The binder, a 119-residue nanobody, covered a patch of the bacterial small ribosomal subunit protein bS18 made up of short helical segments and the loop between them. This surface combined aliphatic and aromatic side chains with asparagines and several charged residues.

Target sequence: MRRKMMRRPRRIIRIKDCPYCKNLIEPDYKEVDNLKHYISERGKILPKSLSGICQKHQLRLTKSIKQARYLALLPFLVRPS

Starting nanobody sequence: QVQLVESGGGLVQAGGSLRLSCAASGSISSSLNAGWYRQAPGKQRELVATITSTGGTGYADSVKGRFTISRDNAKNTVYLQMNSLKPEDTAVYYCRHYTPFDPGAPDYWGQGTQVTVSS

The predicted pose of the binder on its target:
């Protein structure tokens, strides 16, 4: 008896799978809850390999996160001295 | 549970305008994104326009400059203003409310409203 084998492709980040491309939306510093998905618990911006964001939107996301940090809507990484 | 009810569809001549409405019944979070999708006979459903919780918008290339999405959070209603309509815009239009970037979150769809554009 032979089971049907299904070959799984490796995860490849493609523009059509990017949530910003797929939903026709752009990163926005005012949408703090959305941006929080792309920062770690310590406040570091996640790499695109973990986020699934295309290169174009990763650059725009980074800019939006930095703008939100400047406006005190999101944390910076802070370590006690 | 939340129900989405589309209205404002109908028959219109090419070059005309329609305004679709999507009213949400029940308690729906104002933090949800909303969108309009359409499906023509024999074609796959396609995204037409989306609006974020803070009012950011996006449009498919085929409708840019002709369609405008908006929302009124006080009325829990999302609108699609469709101008300069073409026969190619003939489709069933569906309203959607969704949580971005969270695959386990609720995803709400309306039943659809028919838009028919005669030449």
């Amino acid at each position: 008896m032979r089971r049907k084998m299904m070959r799984r492709p490796r995860r490849i980040i493609r523009i059509k799978d990017c949530p910003y491309c797929k939903n026709l939306i752009e990163p926005d510093y005012k949408e703090v809850d959305n941006l929080k998905h792309y920062i770690s618990e310590r406040g570091k911006i996640l790499p695109k390999s973990l986020s699934g964001i295309c290169q174009k939107h990763q650059l725009r996301l980074t800019k939006s996160i930095k703008q939100a940090r400047y406006l005190a809507l999101l944390p910076f990484l802070v370590r006690p001295s | 549970q939340v129900q989405l009810v589309e209205s404002g569809g109908g028959l219109v001549q090419a070059g005309g305008s329609l305004r679709l409405s999507c009213a949400a019944s029940g308690s729906i979070s104002s933090s949800l994104n909303a969108g309009w999708y359409r499906q023509a006979p024999g074609k796959q459903r396609e995204l037409v326009a989306t609006i974020t919780s803070t009012g950011g918008t996006g449009y498919a290339d085929s409708v840019k400059g002709r369609f405008t999405i908006s929302r009124d959070n006080a009325k829990n209603t999302v609108y699609l203003q469709m101008n300069s309509l073409k026969p190619e815009d003939t489709a069933v239009y569906y309203c959607r409310h969704y949580t971005p970037f969270d695959p386990g979150a609720p995803d709400y769809w309306g039943q659809g409203t028919q838009v028919t554009v005669s030449s």

All structures and outcomes were computed, and none was confirmed by experiment. Residues were numbered sequentially along each chain, without an antibody numbering scheme.

In the starting model, the binder's framework residue Leu47 rested on target Asn23 and Leu24. In CDR2, Thr50 lay against target Leu24 and Ile25, while Thr52 and Thr54 hydrogen-bonded to target Glu31. In CDR3, Tyr98 met target Asn23, and Phe101 spanned target Pro19, Tyr20, Ile25, Asn34, His37 and Tyr38. Each round mutated the working design, meaning the best binder found up to that point.

Round 1 tested F101I, and the predicted association with the target was on par with the working design. The smaller isoleucine kept target Asn34, His37 and Tyr38 but no longer reached Pro19, Tyr20 or Ile25, while binder Pro100 settled against Asn34. The phenyl ring's full reach thus appeared dispensable, but Phe101 was retained.

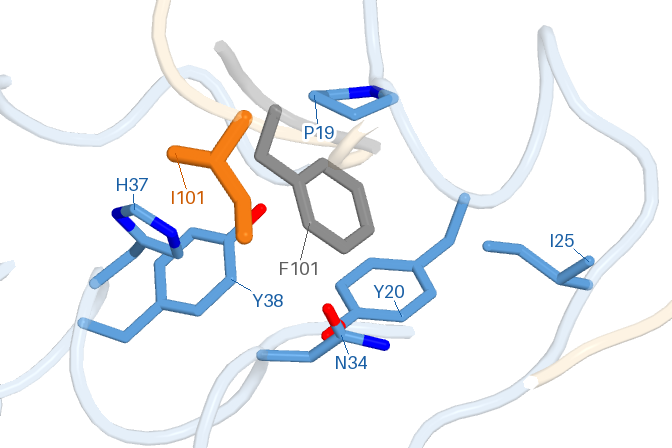
F101I beside target Pro19, Tyr20, Ile25, Asn34, His37 and Tyr38, with the old side chain in gray, the new one in orange and target residues in blue. The close-ups each come from a single predicted structure, whose polar contacts are dashed; some don't hold up in repeat predictions, and the text doesn't count them.

In round 2, G58R+Y98A reduced predicted binding. The mutations put a long, charged side chain at a CDR2 glycine that had only grazed target Leu24, and removed the ring that lay on target Asn23. The variant could not be placed reliably on the target, and this round alone could not assign the cause.

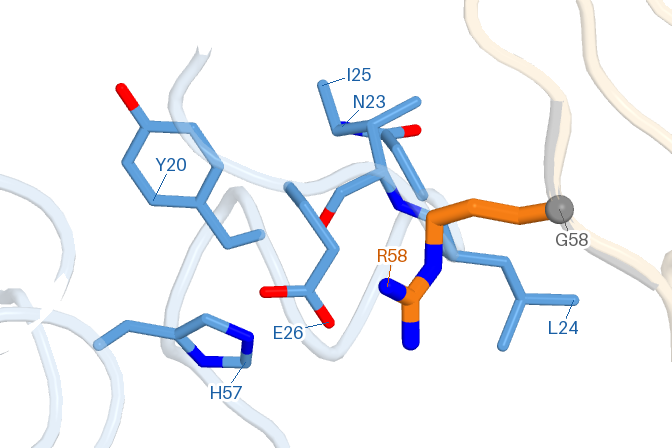
G58R, superimposed on the earlier pose, with target Asn23, Leu24, Ile25 and Glu26.

In round 3, variant Y98A was modelled as a binder equivalent to the working design. Alanine made no lasting target contact, but binder Pro100 now rested on target Asn23, which may have compensated for the missing ring. Tyr98 stayed in place.

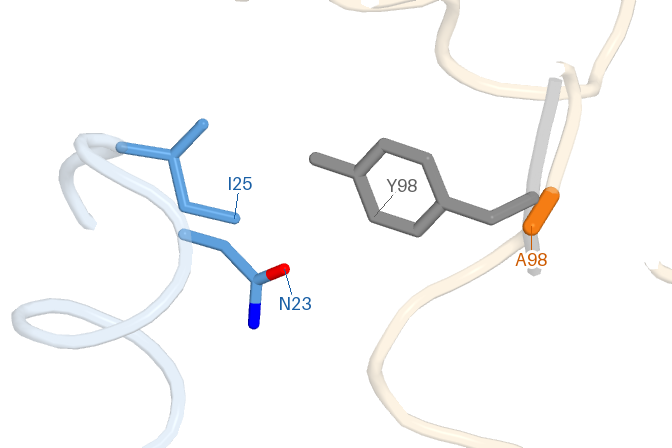
Y98A with target Asn23 and Ile25.

For the binder carrying G58R alone, in round 4, the predicted association was disfavored relative to the working design. No dependable binding arrangement emerged, so the arginine was sufficient to account for the loss in round 2. Glycine's slight contact with target Leu24 may have marked a close approach with little room for a side chain.

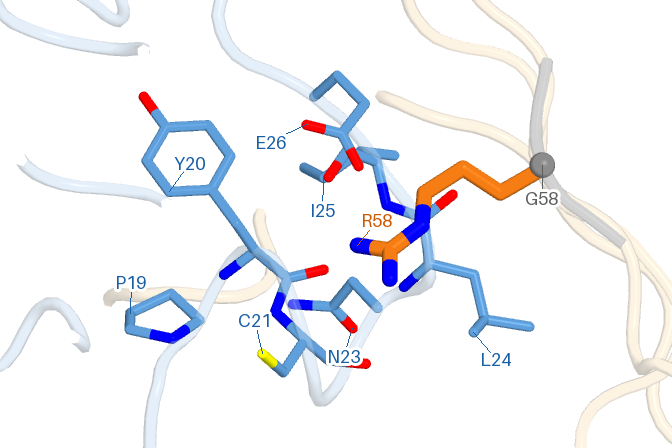
G58R, overlaid on the earlier pose, near target Asn23, Leu24, Ile25 and Glu26.

In round 5, T50S+G58T lowered computed binding. Serine lacked the methyl group of Thr50, a residue that had lain against target Leu24 and Ile25, and threonine added a branched side chain at binder position 58. Either change could have disturbed the fit along the target loop, and the binder's placement was uncertain.

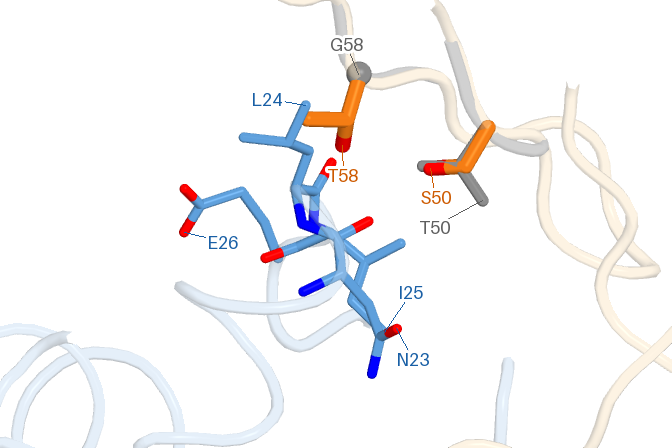
T50S+G58T, set onto the earlier pose, with target Asn23, Leu24, Ile25 and Glu26.

In round 6, variant N33Y+G58M behaved in the predictions as a compromised binder. Binder Asn33, in CDR1, had only brushed target Ile25, so both mutations added bulk where contact had been marginal. No reliable complex resulted, and the tyrosine could not be judged apart from the methionine.

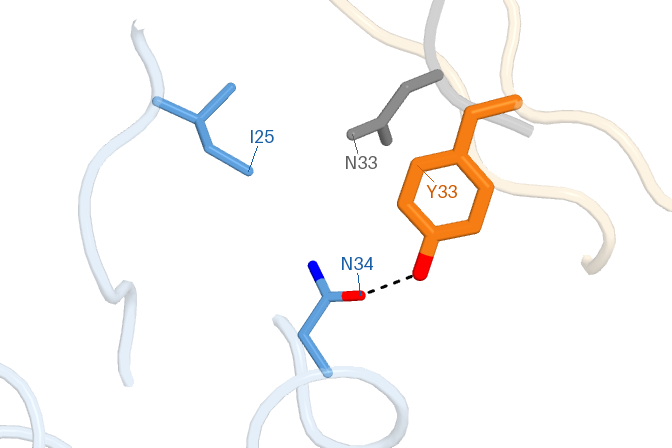
N33Y with target Ile25 and Asn34.

With T52D+G58A, in round 7, the modelled association was less favorable than that of the working design. Binder Thr52 had leaned on target Ile25 and hydrogen-bonded to Glu31, and an aspartate there would be expected to repel the glutamate. However, the variant also lacked Gly58 and had no well-defined position, so repulsion remained only one possible cause.

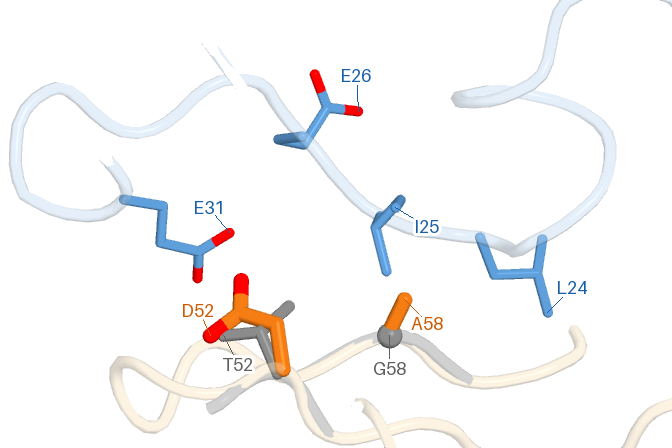
T52D+G58A, superimposed on the earlier pose, with target Leu24, Ile25, Glu26 and Glu31.

In round 8, T50D+F101L weakened predicted binding, and the complex could not be modelled with confidence. Aspartate brought a charge to the site facing nonpolar target Leu24 and Ile25, while leucine replaced the CDR3 ring. Since isoleucine had been tolerated at position 101, the aspartate was the likelier cause, although neither mutation was isolated.

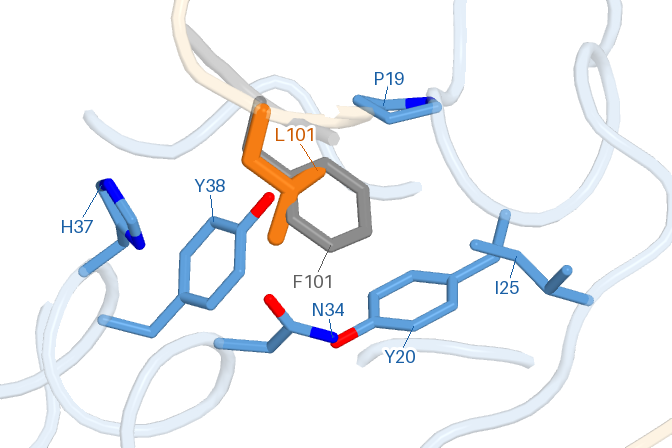
F101L, overlaid on the earlier pose, among target Pro19, Tyr20, Ile25, Asn34, His37 and Tyr38.

In round 9, variant G58W+F101L was predicted to be a poorer binder than the working design. Tryptophan placed the largest side chain at the close approach to target Leu24, and no trustworthy arrangement was found. Crowding was plausible, but the leucine's effect again could not be separated from that of its partner.

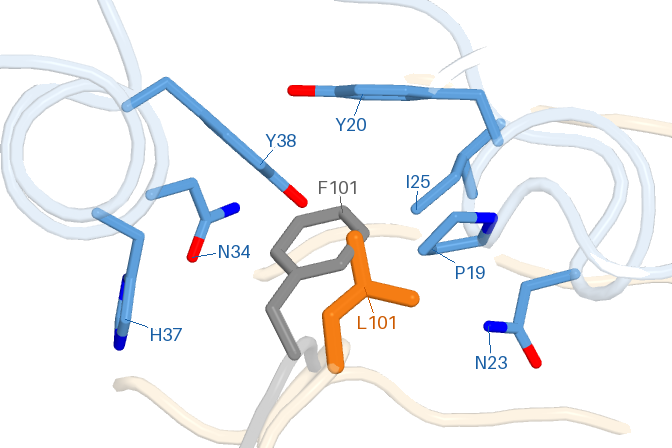
F101L, set onto the earlier pose, with target Tyr20, Asn23, Ile25, His37 and Tyr38.

For the binder carrying P100A+F101I, in round 10, the computed association was level with the working design. Binder Pro100 had grazed target Asn34, whereas alanine grazed Pro19 and Ile25, and Ile101 kept only target His37. Binder Arg96 gained a hydrogen bond to target Asn23, perhaps offsetting the thinner packing. Neither mutation was kept.

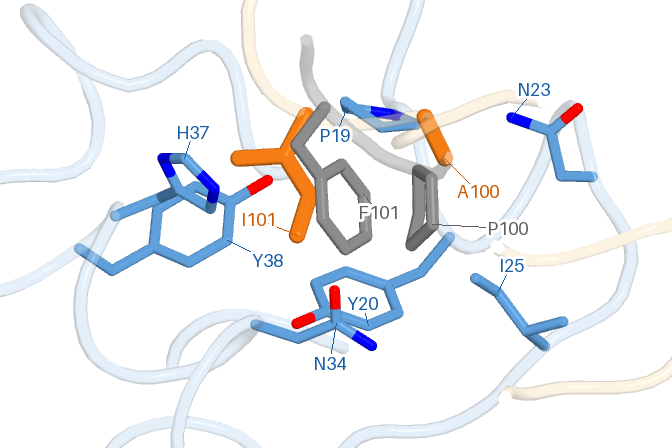
P100A+F101I with target Pro19, Tyr20, Asn23, Ile25, Asn34, His37 and Tyr38.

In round 11, G56R did not appreciably alter predicted binding. This CDR2 glycine had scarcely reached target Glu31, whereas arginine lay against target Asp28 and formed a salt bridge with it. The backbone of binder Phe101 also hydrogen-bonded to target His37. The added contacts did not explain the neutral result, though salt bridges open to water often contribute little. The mutation was not adopted.

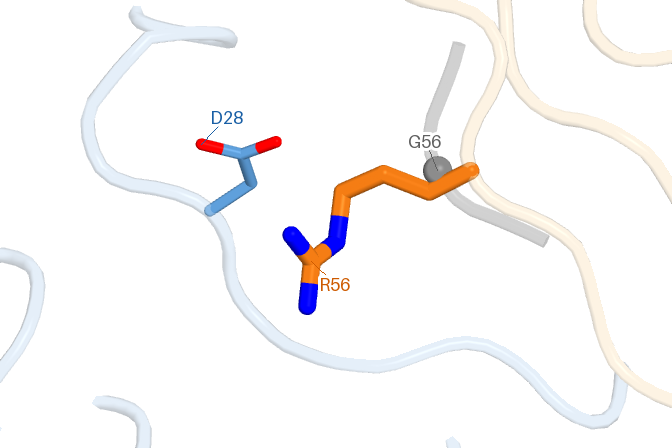
G56R with target Asp28.

In round 12, variant F101H was modelled as an improved binder. Histidine gave up target Pro19 and Ile25, stayed against Tyr20, Asn34, His37 and Tyr38, and added a hydrogen bond to Tyr38. Binder Arg96 also bonded to target Asn23, as it had without net benefit in round 10. The gain therefore more probably came from a ring that could both pack and hydrogen-bond in this partly polar site, a combination unavailable to phenylalanine or isoleucine. F101H entered the working design.

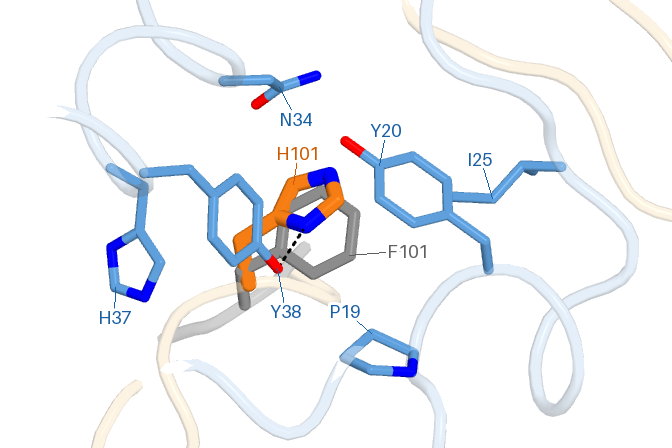
F101H among target Pro19, Tyr20, Ile25, Asn34, His37 and Tyr38.

For the binder carrying T52Y+H101K, in round 13, the predicted association was disfavored relative to the new working design. A bulky ring replaced the compact threonine between target Ile25 and Glu31, and a flexible cation replaced the histidine bonded to target Tyr38. The binder found no convincing placement, and either change could have been responsible.

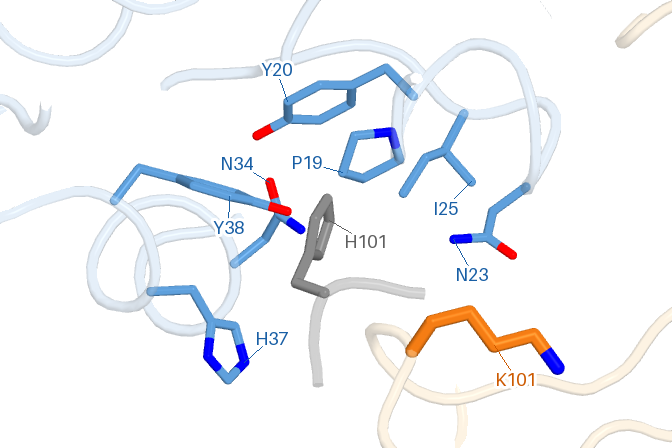
H101K with target Tyr20, Asn34, His37 and Tyr38.

In round 14, T52S+P100G sharply reduced predicted binding. Both binder residues had rested on target Ile25 in the working design. Serine kept a hydroxyl but lost the methyl group, and glycine removed the proline ring and its restraint on CDR3. Reduced cover of Ile25 or a looser loop may have contributed, but no reliable complex was available to distinguish them.

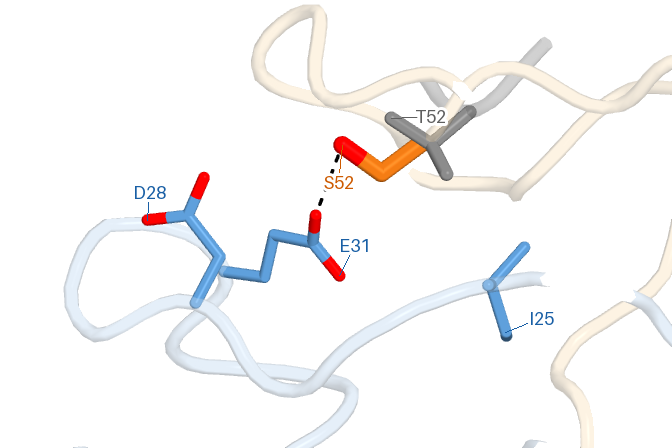
T52S with target Ile25, Asp28 and Glu31.

In round 15, variant G58T behaved in the predictions as a severely compromised binder, with no dependable position on the target. Even a modest, uncharged side chain was thus unfavorable beside target Leu24. Together with the earlier substitutions there, this suggested a need for glycine's small size or its backbone freedom.

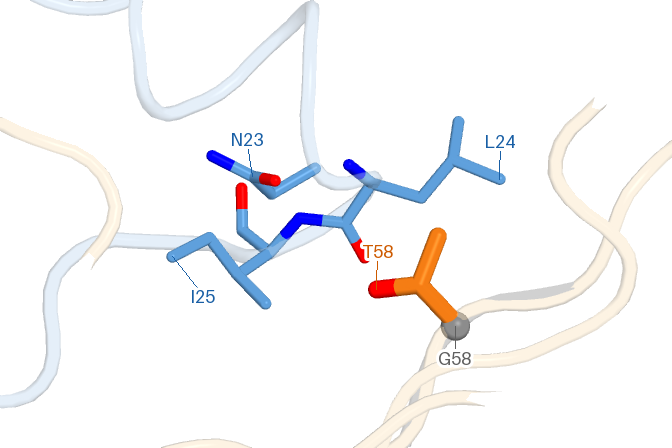
G58T, superimposed on the earlier pose, with target Asn23, Leu24 and Ile25.

For the binder carrying T54S+T99N, in round 16, the predicted association was favored over the working design. Ser54 preserved the hydrogen bonds to target Asp28 and Glu31 that threonine made in that design, and still lay against Glu31, so the methyl group appeared unnecessary. In CDR3, Thr99 had made no persistent contact, whereas asparagine hydrogen-bonded to target Asn34. Around target Asn23, binder Tyr98 gained a hydrogen bond and Pro100 gained packing, while the Arg96 bond disappeared. The mutations were carried forward together, with their individual contributions unresolved.

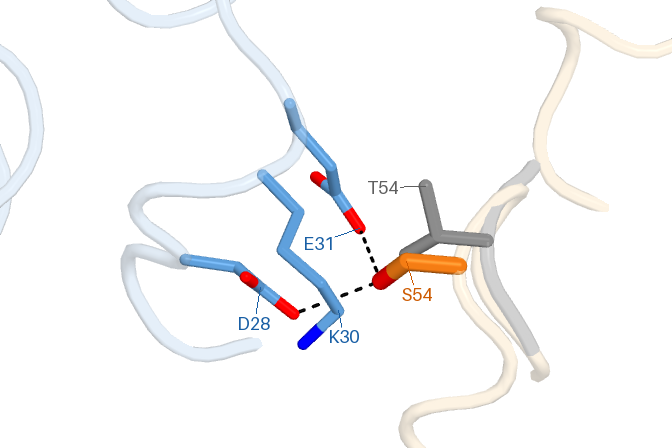
T54S with target Asp28, Lys30 and Glu31.

In round 17, S31K+N33L boosted predicted binding. Both mutations lay in CDR1. Binder Ser31 had lacked a stable contact, whereas lysine formed a salt bridge with target Asp33. Binder Asn33 had only brushed target Ile25, whereas leucine packed against both Ile25 and Asn23. Charge pairing and better nonpolar cover could each have helped, and the pair was adopted.

Neighboring contacts also shifted. Binder Thr50 exchanged its packing on target Leu24 for hydrogen bonds to the backbone of Asn23 and Leu24, and the Ser54 backbone bonded to target Glu31. Binder Pro100 left target Ile25, and Asn99 lost its bond to target Asn34, which was therefore not needed in this design.

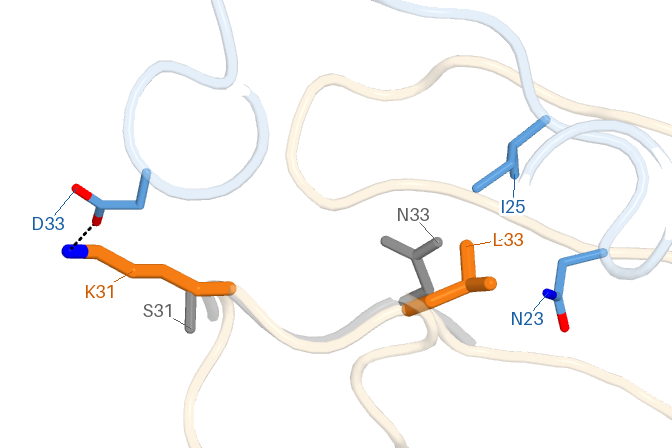
S31K+N33L with target Asn23, Ile25 and Asp33.

The best design overall carried S31K+N33L+T54S+T99N+F101H. Its predicted binding was far better than that of the starting nanobody, although the modelled interface reached only moderate confidence.

Final nanobody sequence: QVQLVESGGGLVQAGGSLRLSCAASGSISSKLLAGWYRQAPGKQRELVATITSSGGTGYADSVKGRFTISRDNAKNTVYLQMNSLKPEDTAVYYCRHYNPHDPGAPDYWGQGTQVTVSS

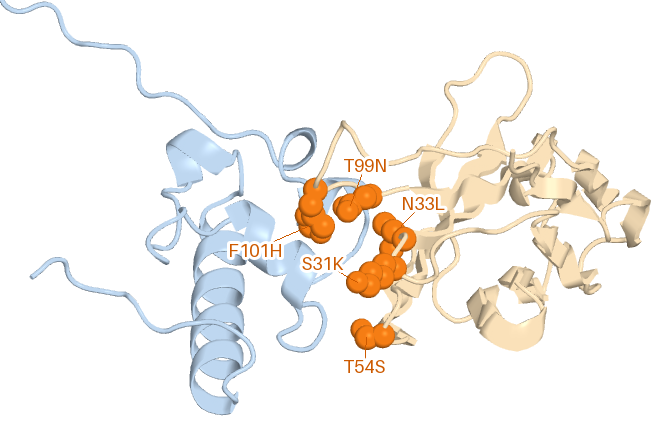
The final complex, with the target in pale blue, the binder in pale orange and the side chains that differ from the start as orange spheres.

Taken together, the predictions favored a binder that matched each part of this mixed surface. Target Asn23, Leu24 and Ile25 were best covered by close packing from binder Leu33, Leu47, Thr52, Tyr98 and Pro100, with hydrogen bonds from Thr50 and Tyr98. The acidic target residues suited small hydroxyl side chains, Thr52 at Glu31 and Ser54 at Asp28 and Glu31, along with a cation, Lys31, at Asp33. The site formed by target Tyr20, Asn34, His37 and Tyr38 preferred a polar ring, and His101 was the only individually demonstrated gain in the models. Binder Asp102 added packing on His37.

The predictions argued most clearly against replacing binder Gly58, since every variant that did so fared worse. They also cautioned against altering Thr50 or Thr52, particularly to acidic side chains or, at position 52, a bulky one, although those changes were seen only in combination. An extra salt bridge from position 56 offered no evident benefit. The favored binder kept CDR2 compact against the target loop, with a hydrogen-bonding ring in CDR3 and both a positive charge and an aliphatic side chain in CDR1.